A protein surface that mixes greasy patches with charged side chains poses an awkward problem for a binder. The greasy parts reward burial, while the charges must be matched or left in water. The target here, a bacterial acylneuraminate cytidylyltransferase, presents such a surface, and the binder is a nanobody that meets it mainly through its three variable loops (CDRs). The changes in binding discussed below are a structure prediction model's ratings of each variant's interface, so they were computed, as were the structures, and nothing was measured.

Target sequence: MGKYINNDRILVLIPARGGSKGIPFKNLALVGDKPLIAHTIEAANNCNLSMSVIVSTDSEDIAKIALKFGAEVPFLRPTHLALDHSPTIESVVYTIEKLKNMGRTFDTLILLQPTSPLRSEIDILSALNLFYQSNRQGVVSVSLADVKPILLRTIKSNYLLPLISTSSKSNSSIRRQDMEEVYIVNGAIYINSISEVDSTLSFNDNSIPYIMPRERSIDIDTLEDLEKARALFKVAN
Starting nanobody: QVQLVESGGGLVQAGGSLRLSCAASGFTSELDITYWYRQAPGKEREWVAAILWLLGSKEYADSVKGRFTISRDNAKNTVYLQMNSLKPEDTAVYYCYVDSDEDYWGQGTQVTVSA

The two are predicted to dock like this:
Amino acid sequence: MGKYINNDRILVLIPARGGSKGIPFKNLALVGDKPLIAHTIEAANNCNLSMSVIVSTDSEDIAKIALKFGAEVPFLRPTHLALDHSPTIESVVYTIEKLKNMGRTFDTLILLQPTSPLRSEIDILSALNLFYQSNRQGVVSVSLADVKPILLRTIKSNYLLPLISTSSKSNSSIRRQDMEEVYIVNGAIYINSISEVDSTLSFNDNSIPYIMPRERSIDIDTLEDLEKARALFKVAN
Amino acid sequence: QVQLVESGGGLVQAGGSLRLSCAASGFTSELDITYWYRQAPGKEREWVAAILWLLGSKEYADSVKGRFTISRDNAKNTVYLQMNSLKPEDTAVYYCYVDSDEDYWGQGTQVTVSA
């Protein structure tokens, strides 16, 4: 792995727009004694690899904090790519192309969402190793889901419909405990070859799983999530 | 430890103004965020305004934007909420909250806006 990493030009991209519906200044809210985004910047830097760690933001506040904690912000994200419904892939493609126009080119993308403050350098390094071992197939971090899909229903016209149509046997088969474990994408890590990154790429459809424990998989969206992350951070220290 | 003391609440007629103060004792950090929250009877506590100590950047909930102004005085270690054009629906207990490595809440100050 060490020789492959030394020949690989790695871009770590941390998308962090200034606006948030749930928590004002979410990416700058403290978890422990550091802003939310700082945990992700430090996890990337603590890998001790020759990587470019870049924050993509429209916010001057986020840019200043990112610089303070050791990331680059070579340019701000245009406002039209930082709207509530703007797809992350558009800002990623924009950033790669602008870096290329500045003479900076890369082979590997590591996308790290700042809302996963408990994802560590060990997670990043493990996921990167899976990327190389799989011959550079897309990696996505997941955690064990707390649902059994065969029990899920939708409601249409006041009737229950199974969410998953199965060819499996009757409901009595559920008691045999032959059901597959189910995983959910937790948003903490995505790894792709730069050559496959275009506007059609779906990060959540990366096929190589990096499995994370639920307790390190928290995603911050609400004040309640932030309070849980703070409590888990105290325990982990 | 940070201790927070809110003041400035009271009874006011619709269209009137109040200025709330949140005085902090103890240390504050440039990374701190100070919030004003409010809670009306029977409702969940909701965010109204926030100020980031680092750059003084401010954010407001849509329901108060243009009517409320958050500000700070670093020398007095105090954050203010200027509330103008008050409406009966602004009636609530207003809480100061500092986002630090521990959650600090004030005791709350009552604001009542009569029709």

Residues are numbered sequentially along each chain. The target's site combined a loop carrying K21, I23, P24 and F25, a second stretch around L28, A29, L30 and P35, and helices offering D61, K64 and I65 on one side and L223, L226, E227, R230 and K234 on the other. In the starting model, the binder's A50, S57 and E59 (CDR2) and framework W47 gathered around P24 and F25. CDR1 reached toward L30 and P35, and CDR3 lay against the helix bearing E227 and R230. Each candidate below was built on the working design, meaning the best one so far.

The first candidate was D99L + D103S, both in CDR3. The consequence for complex formation with the target was a large predicted gain, and this became the working design. D99 had formed a salt bridge with the target's R230, and D103 had done the same while lying close to E227, which is also negative. L99 packed instead on A29, L226 and the R230 side chain, and S103 hydrogen-bonded to E227. Relief of the like-charge clash probably helped, but the pair was tested together, so neither replacement can claim the credit.

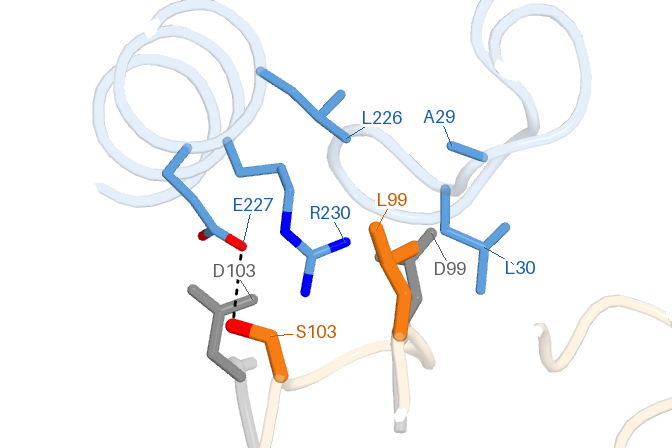
D99L + D103S, with the old side chains in gray, the new ones in orange and the target's A29, L30, L226, E227 and R230 in blue. Only one of the repeated predictions is pictured each time, with dashes for its possible hydrogen bonds; a bond that most other predictions lack is treated as absent in the text.

The next candidate was L55F + D101I, one replacement in CDR2 and one in CDR3. It was probably a better binder, and it became the working design. L55 had touched E60 and D61, whereas F55 lay across D61, K64 and I65, perhaps because its larger aromatic face covers more surface. Residue 101 kept its backbone hydrogen bond to R230 through the change from acid to isoleucine. The share of each replacement stayed open.

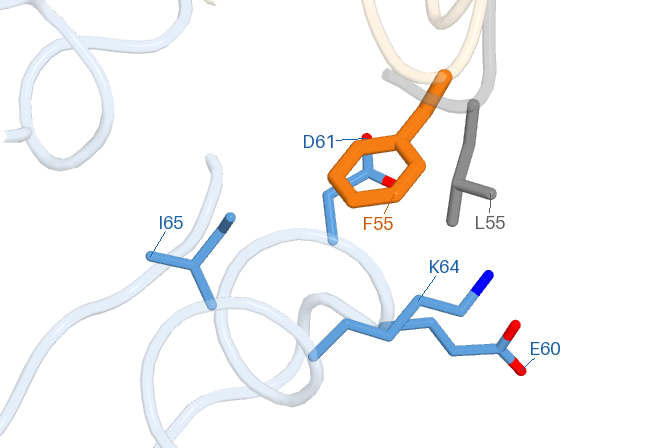
L55F beside the target's E60, D61, K64 and I65.

Then came I51F + S100V, in CDR2 and CDR3. This pair probably impaired binding, and the working design stayed as it was. The replaced residues themselves told us little: position 51 still only grazed F25, and position 100 kept its backbone hydrogen bond to R230. The shifts were elsewhere. The binder's L31 lost L30 and P35, and L99 lost L30, while D32 picked up L30. Why the edits caused this, the contacts do not say.

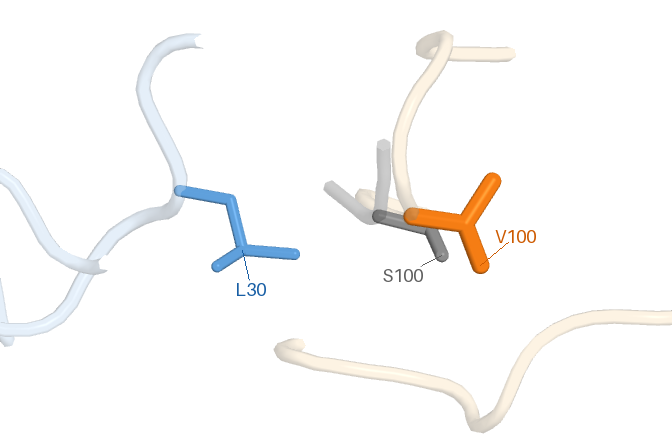
S100V and the target's L30.

With A50M + F55G introduced, both in CDR2, the complex with the target was predicted to be far weaker, so the pair was dropped. A50 had sat against P24 and F25, and F55 against D61, K64 and I65. For the double variant the model could not settle on a way of docking, so there were no new contacts to trust. A longer side chain at 50 may not fit, and glycine at 55 gives up a whole ring, but this candidate cannot separate the two.

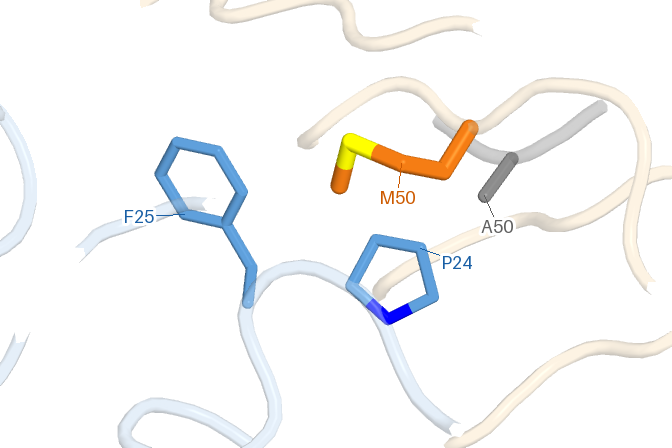
A50M and the target's P24 and F25.

The following candidate, L99Y + S103R, changed two CDR3 positions already altered once. Predicted binding to the target went down sharply, and the working design was kept. On paper the contacts looked richer. Y99 kept all of L99's packing on A29, L30, L226 and R230 and added hydrogen bonds to R230 and to the backbone of L30, and R103 formed a salt bridge with E227. The contacts do not explain the drop, which is a useful warning against judging an interface by its list of interactions.

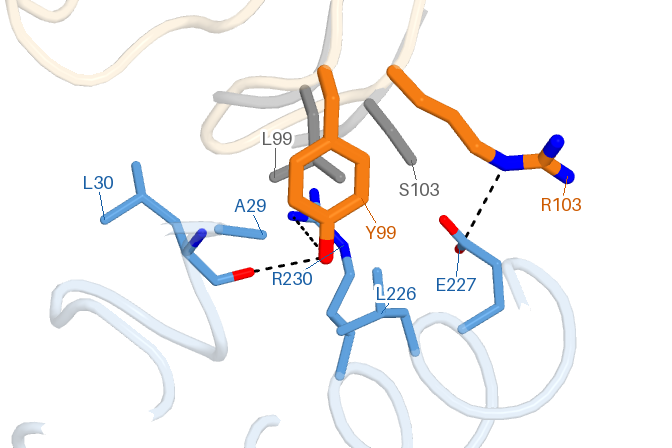
L99Y + S103R with the target's A29, L30, L226, E227 and R230.

L99D, a single replacement, put the original aspartate back into CDR3. The consequence for complex formation was a large predicted loss, and L99 stayed. D99 recovered its salt bridge with R230 but gave up the packing on A29, L30 and L226, and the backbone hydrogen bonds from S100 and I101 to R230 vanished too. The likely reason is that a charged side chain is poorly suited to a largely greasy pocket. Because the change was made alone, it also suggests that leucine at 99 mattered in the first candidate.

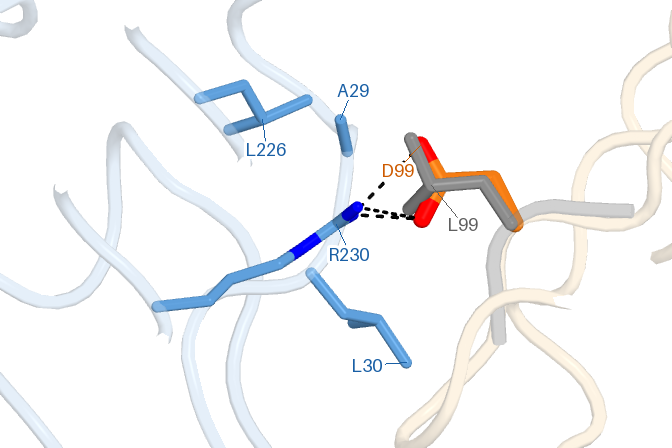
L99D and the target's A29, L30, L226 and R230.

L31F + F55I paired a CDR1 replacement with a CDR2 one. It was probably a worse binder, and the working design held. F31 kept L30 and P35 and reached further, to I65 and F69. I55 kept only D61, losing K64 and I65. One side gained contacts and the other lost them, so the loss at 55 is a possible cause but not a proven one.

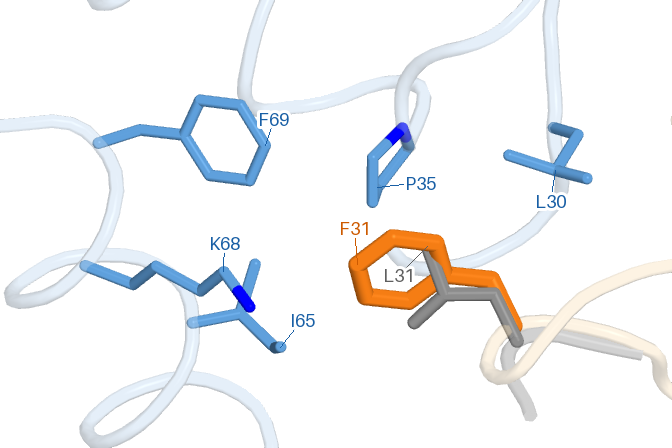
L31F with the target's L30, P35, I65, K68 and F69.

K58T, alone in CDR2, probably made no difference to binding, and it was not carried forward. K58 only grazed F25, and T58 did the same. Swapping a long charged side chain for a short polar one seems to matter little where the residue sits at the margin of the interface.

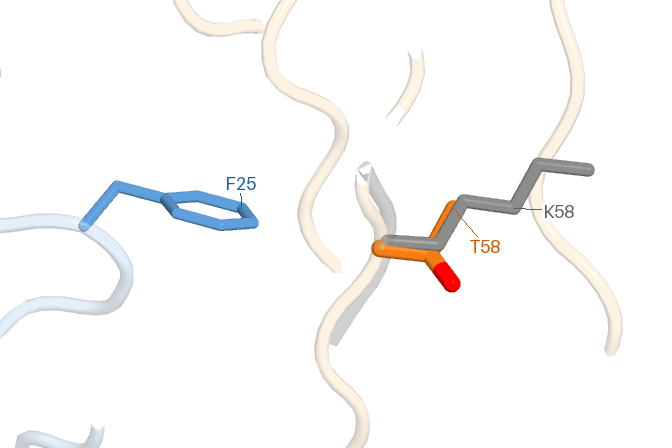
K58T and the target's F25.

When L54P was introduced, also in CDR2, the complex with the target was predicted to be tighter, and this became the working design. L54 had made only a glancing contact with I65, and P54 made no steady contact at all. Elsewhere L52 gained L28, while L99 lost L30. So little changed at the surface that the contacts do not account for the gain. They show only that leucine's side chain was not needed here.

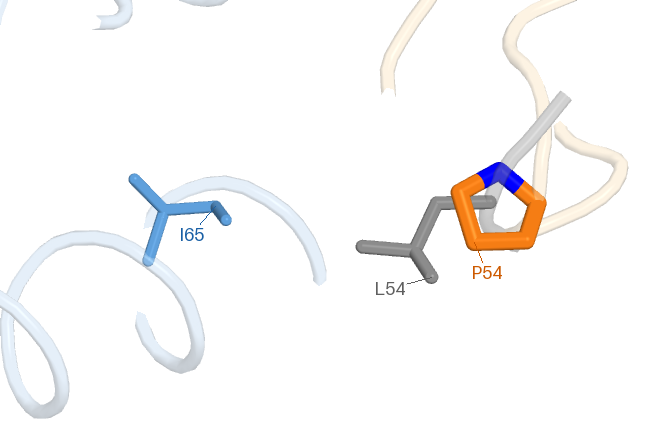
L54P and the target's I65.

If F55L + E59Q was made in this binder, predicted binding stayed about where it was, and the working design was unchanged. L55 kept D61 but lost K64 and I65, the same loss seen with I55. Q59 still packed on P24 and F25 and added a hydrogen bond to the backbone of G18. The two effects might have cancelled, or neither might matter much.

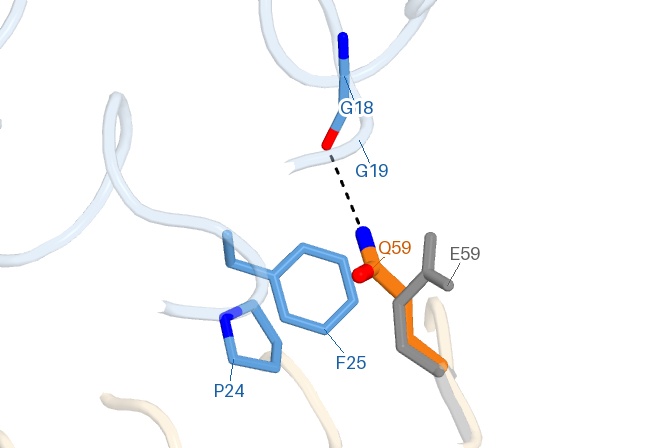
E59Q with the target's G18, G19, P24 and F25.

Y35I + A50R came next, in CDR1 and CDR2. The consequence for complex formation was a large predicted loss, and the pair was rejected. Y35 had packed on P24 and hydrogen-bonded to its backbone, and A50 had lain on P24 and F25. Again the model found no docking it could stand behind. Arginine is large and charged where a small, greasy side chain had been, so it is a reasonable suspect, but the tyrosine was lost at the same time.

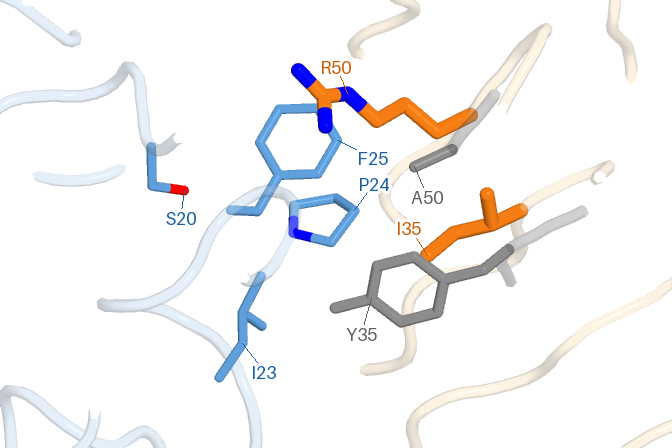
Y35I + A50R with the target's S20, I23, P24 and F25.

A50R + L99H repeated the arginine, this time beside a CDR3 replacement. It was probably a much worse binder, and the working design remained. No reliable docking emerged here either. Both altered positions had packed on greasy parts of the target, A50 on P24 and F25 and L99 on A29 and L226. Both received more polar side chains, which may be the reason, though the blame cannot be divided.

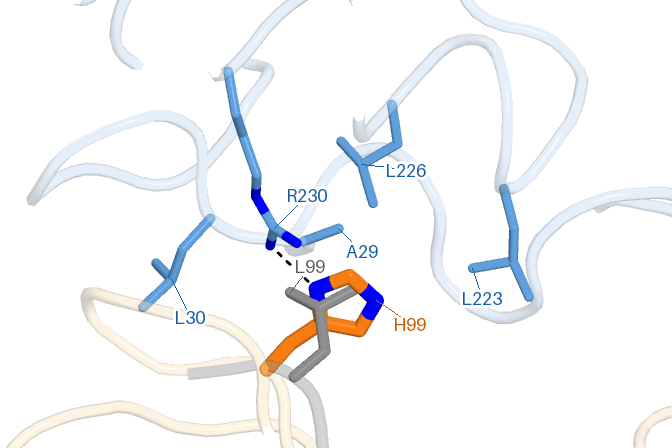
L99H and the target's A29, L30, L223, L226 and R230.

F55L + S100D, in CDR2 and CDR3, probably made no difference to binding, and the working design was kept. L55 once more held only D61. D100 kept the hydrogen bond to R230, as expected for a bond made by the binder's backbone rather than its side chain. F55L had now come out neutral in two different pairings, which suggests that leucine is a fair substitute for phenylalanine here.

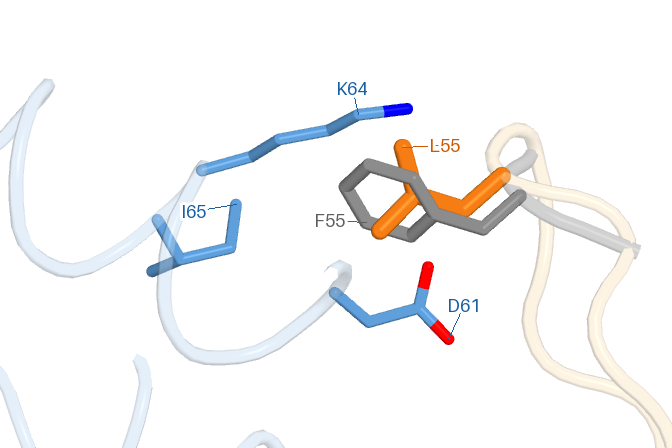
F55L with the target's D61, K64 and I65.

When L99T was introduced alone in CDR3, the complex with the target was predicted to be weaker, and L99 was retained. T99 gained a hydrogen bond to R230 but lost the packing on A29 and L226. S103 also picked up R230, while I101 lost its backbone bond to it. The smaller, more polar side chain probably fills this greasy spot less well.

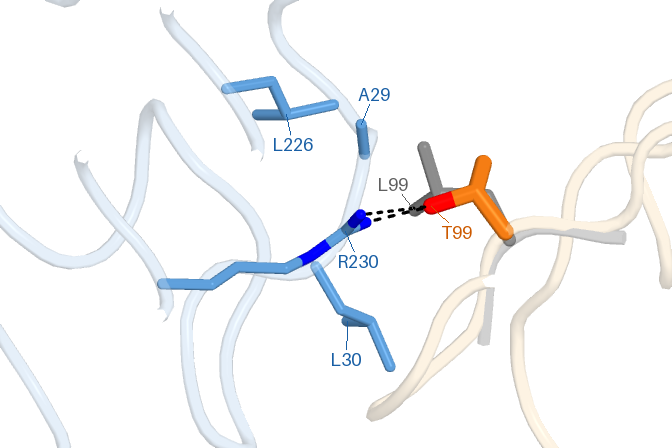
L99T and the target's A29, L30, L226 and R230.

If L52Y was made in this binder's CDR2, predicted binding stayed put, and the working design did not change. Y52 kept its packing on F25 and L28 and lost D61, while L99 regained L30. Both side chains are large enough to cover F25, which may be why the swap was tolerated.

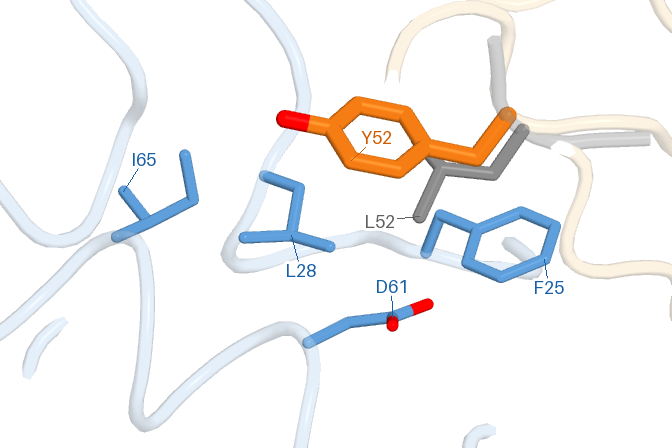
L52Y with the target's F25, L28, D61 and I65.

Y35I + K58F revisited CDR1 and CDR2. The consequence for complex formation was no predicted difference, so the working design stood. I35 lost the hydrogen bond to the backbone of P24 but still packed on that proline, and F58 grazed F25 as K58 had. E59 lost P24, and L99 lost A29 and R230. Since Y35I was tolerated in this pairing, the earlier collapse of Y35I + A50R points more firmly at the arginine.

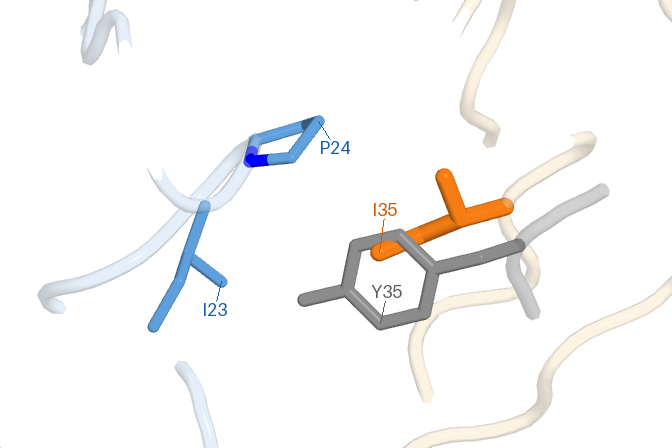
Y35I and the target's I23 and P24.

The best design overall was therefore the one that included L54P, built on D99L + D103S and L55F + D101I. It was predicted to bind far better than the starting nanobody.

Final nanobody: QVQLVESGGGLVQAGGSLRLSCAASGFTSELDITYWYRQAPGKEREWVAAILWPFGSKEYADSVKGRFTISRDNAKNTVYLQMNSLKPEDTAVYYCYVLSIESYWGQGTQVTVSA

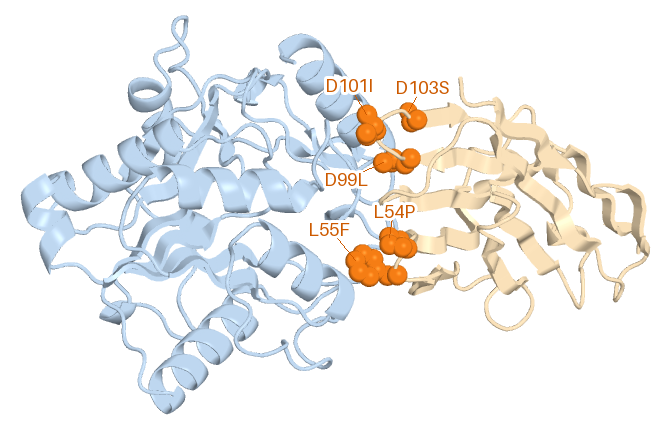
The whole final complex, with the target in pale blue, the binder in pale orange and the side chains that differ from the start as orange spheres.

What does this target want from a binder? The predictions favor a compact, greasy side chain at 99, against A29 and L226. Aspartate and threonine each fared worse there alone, and tyrosine and histidine did badly in pairs. They favor a small residue at 50, against P24 and F25, since every candidate with methionine or arginine there fell sharply, though always with a partner edit. Position 55 suits a sizeable greasy side chain over D61, with phenylalanine and leucine looking interchangeable. Glycine and isoleucine appeared only in losing pairs. Position 52 accepts leucine or tyrosine over F25 and L28, and proline is favored at 54.

Near E227, serine at 103 was part of a large gain over aspartate, while arginine there came with a large loss, both in pairs. R230 is held by backbone hydrogen bonds from 100, 101 and 102, so side chains at 100 and 101 have some freedom, though S100V did belong to a losing pair. Position 58 is permissive, and 35 seems to need its packing on P24 more than its hydrogen bond. W47, I33 and S57 also touch the P24 and F25 region, but they were never varied, so their importance is only presumed. Above all, the predictions advise against trading greasy burial for an extra polar contact, however attractive that contact looks.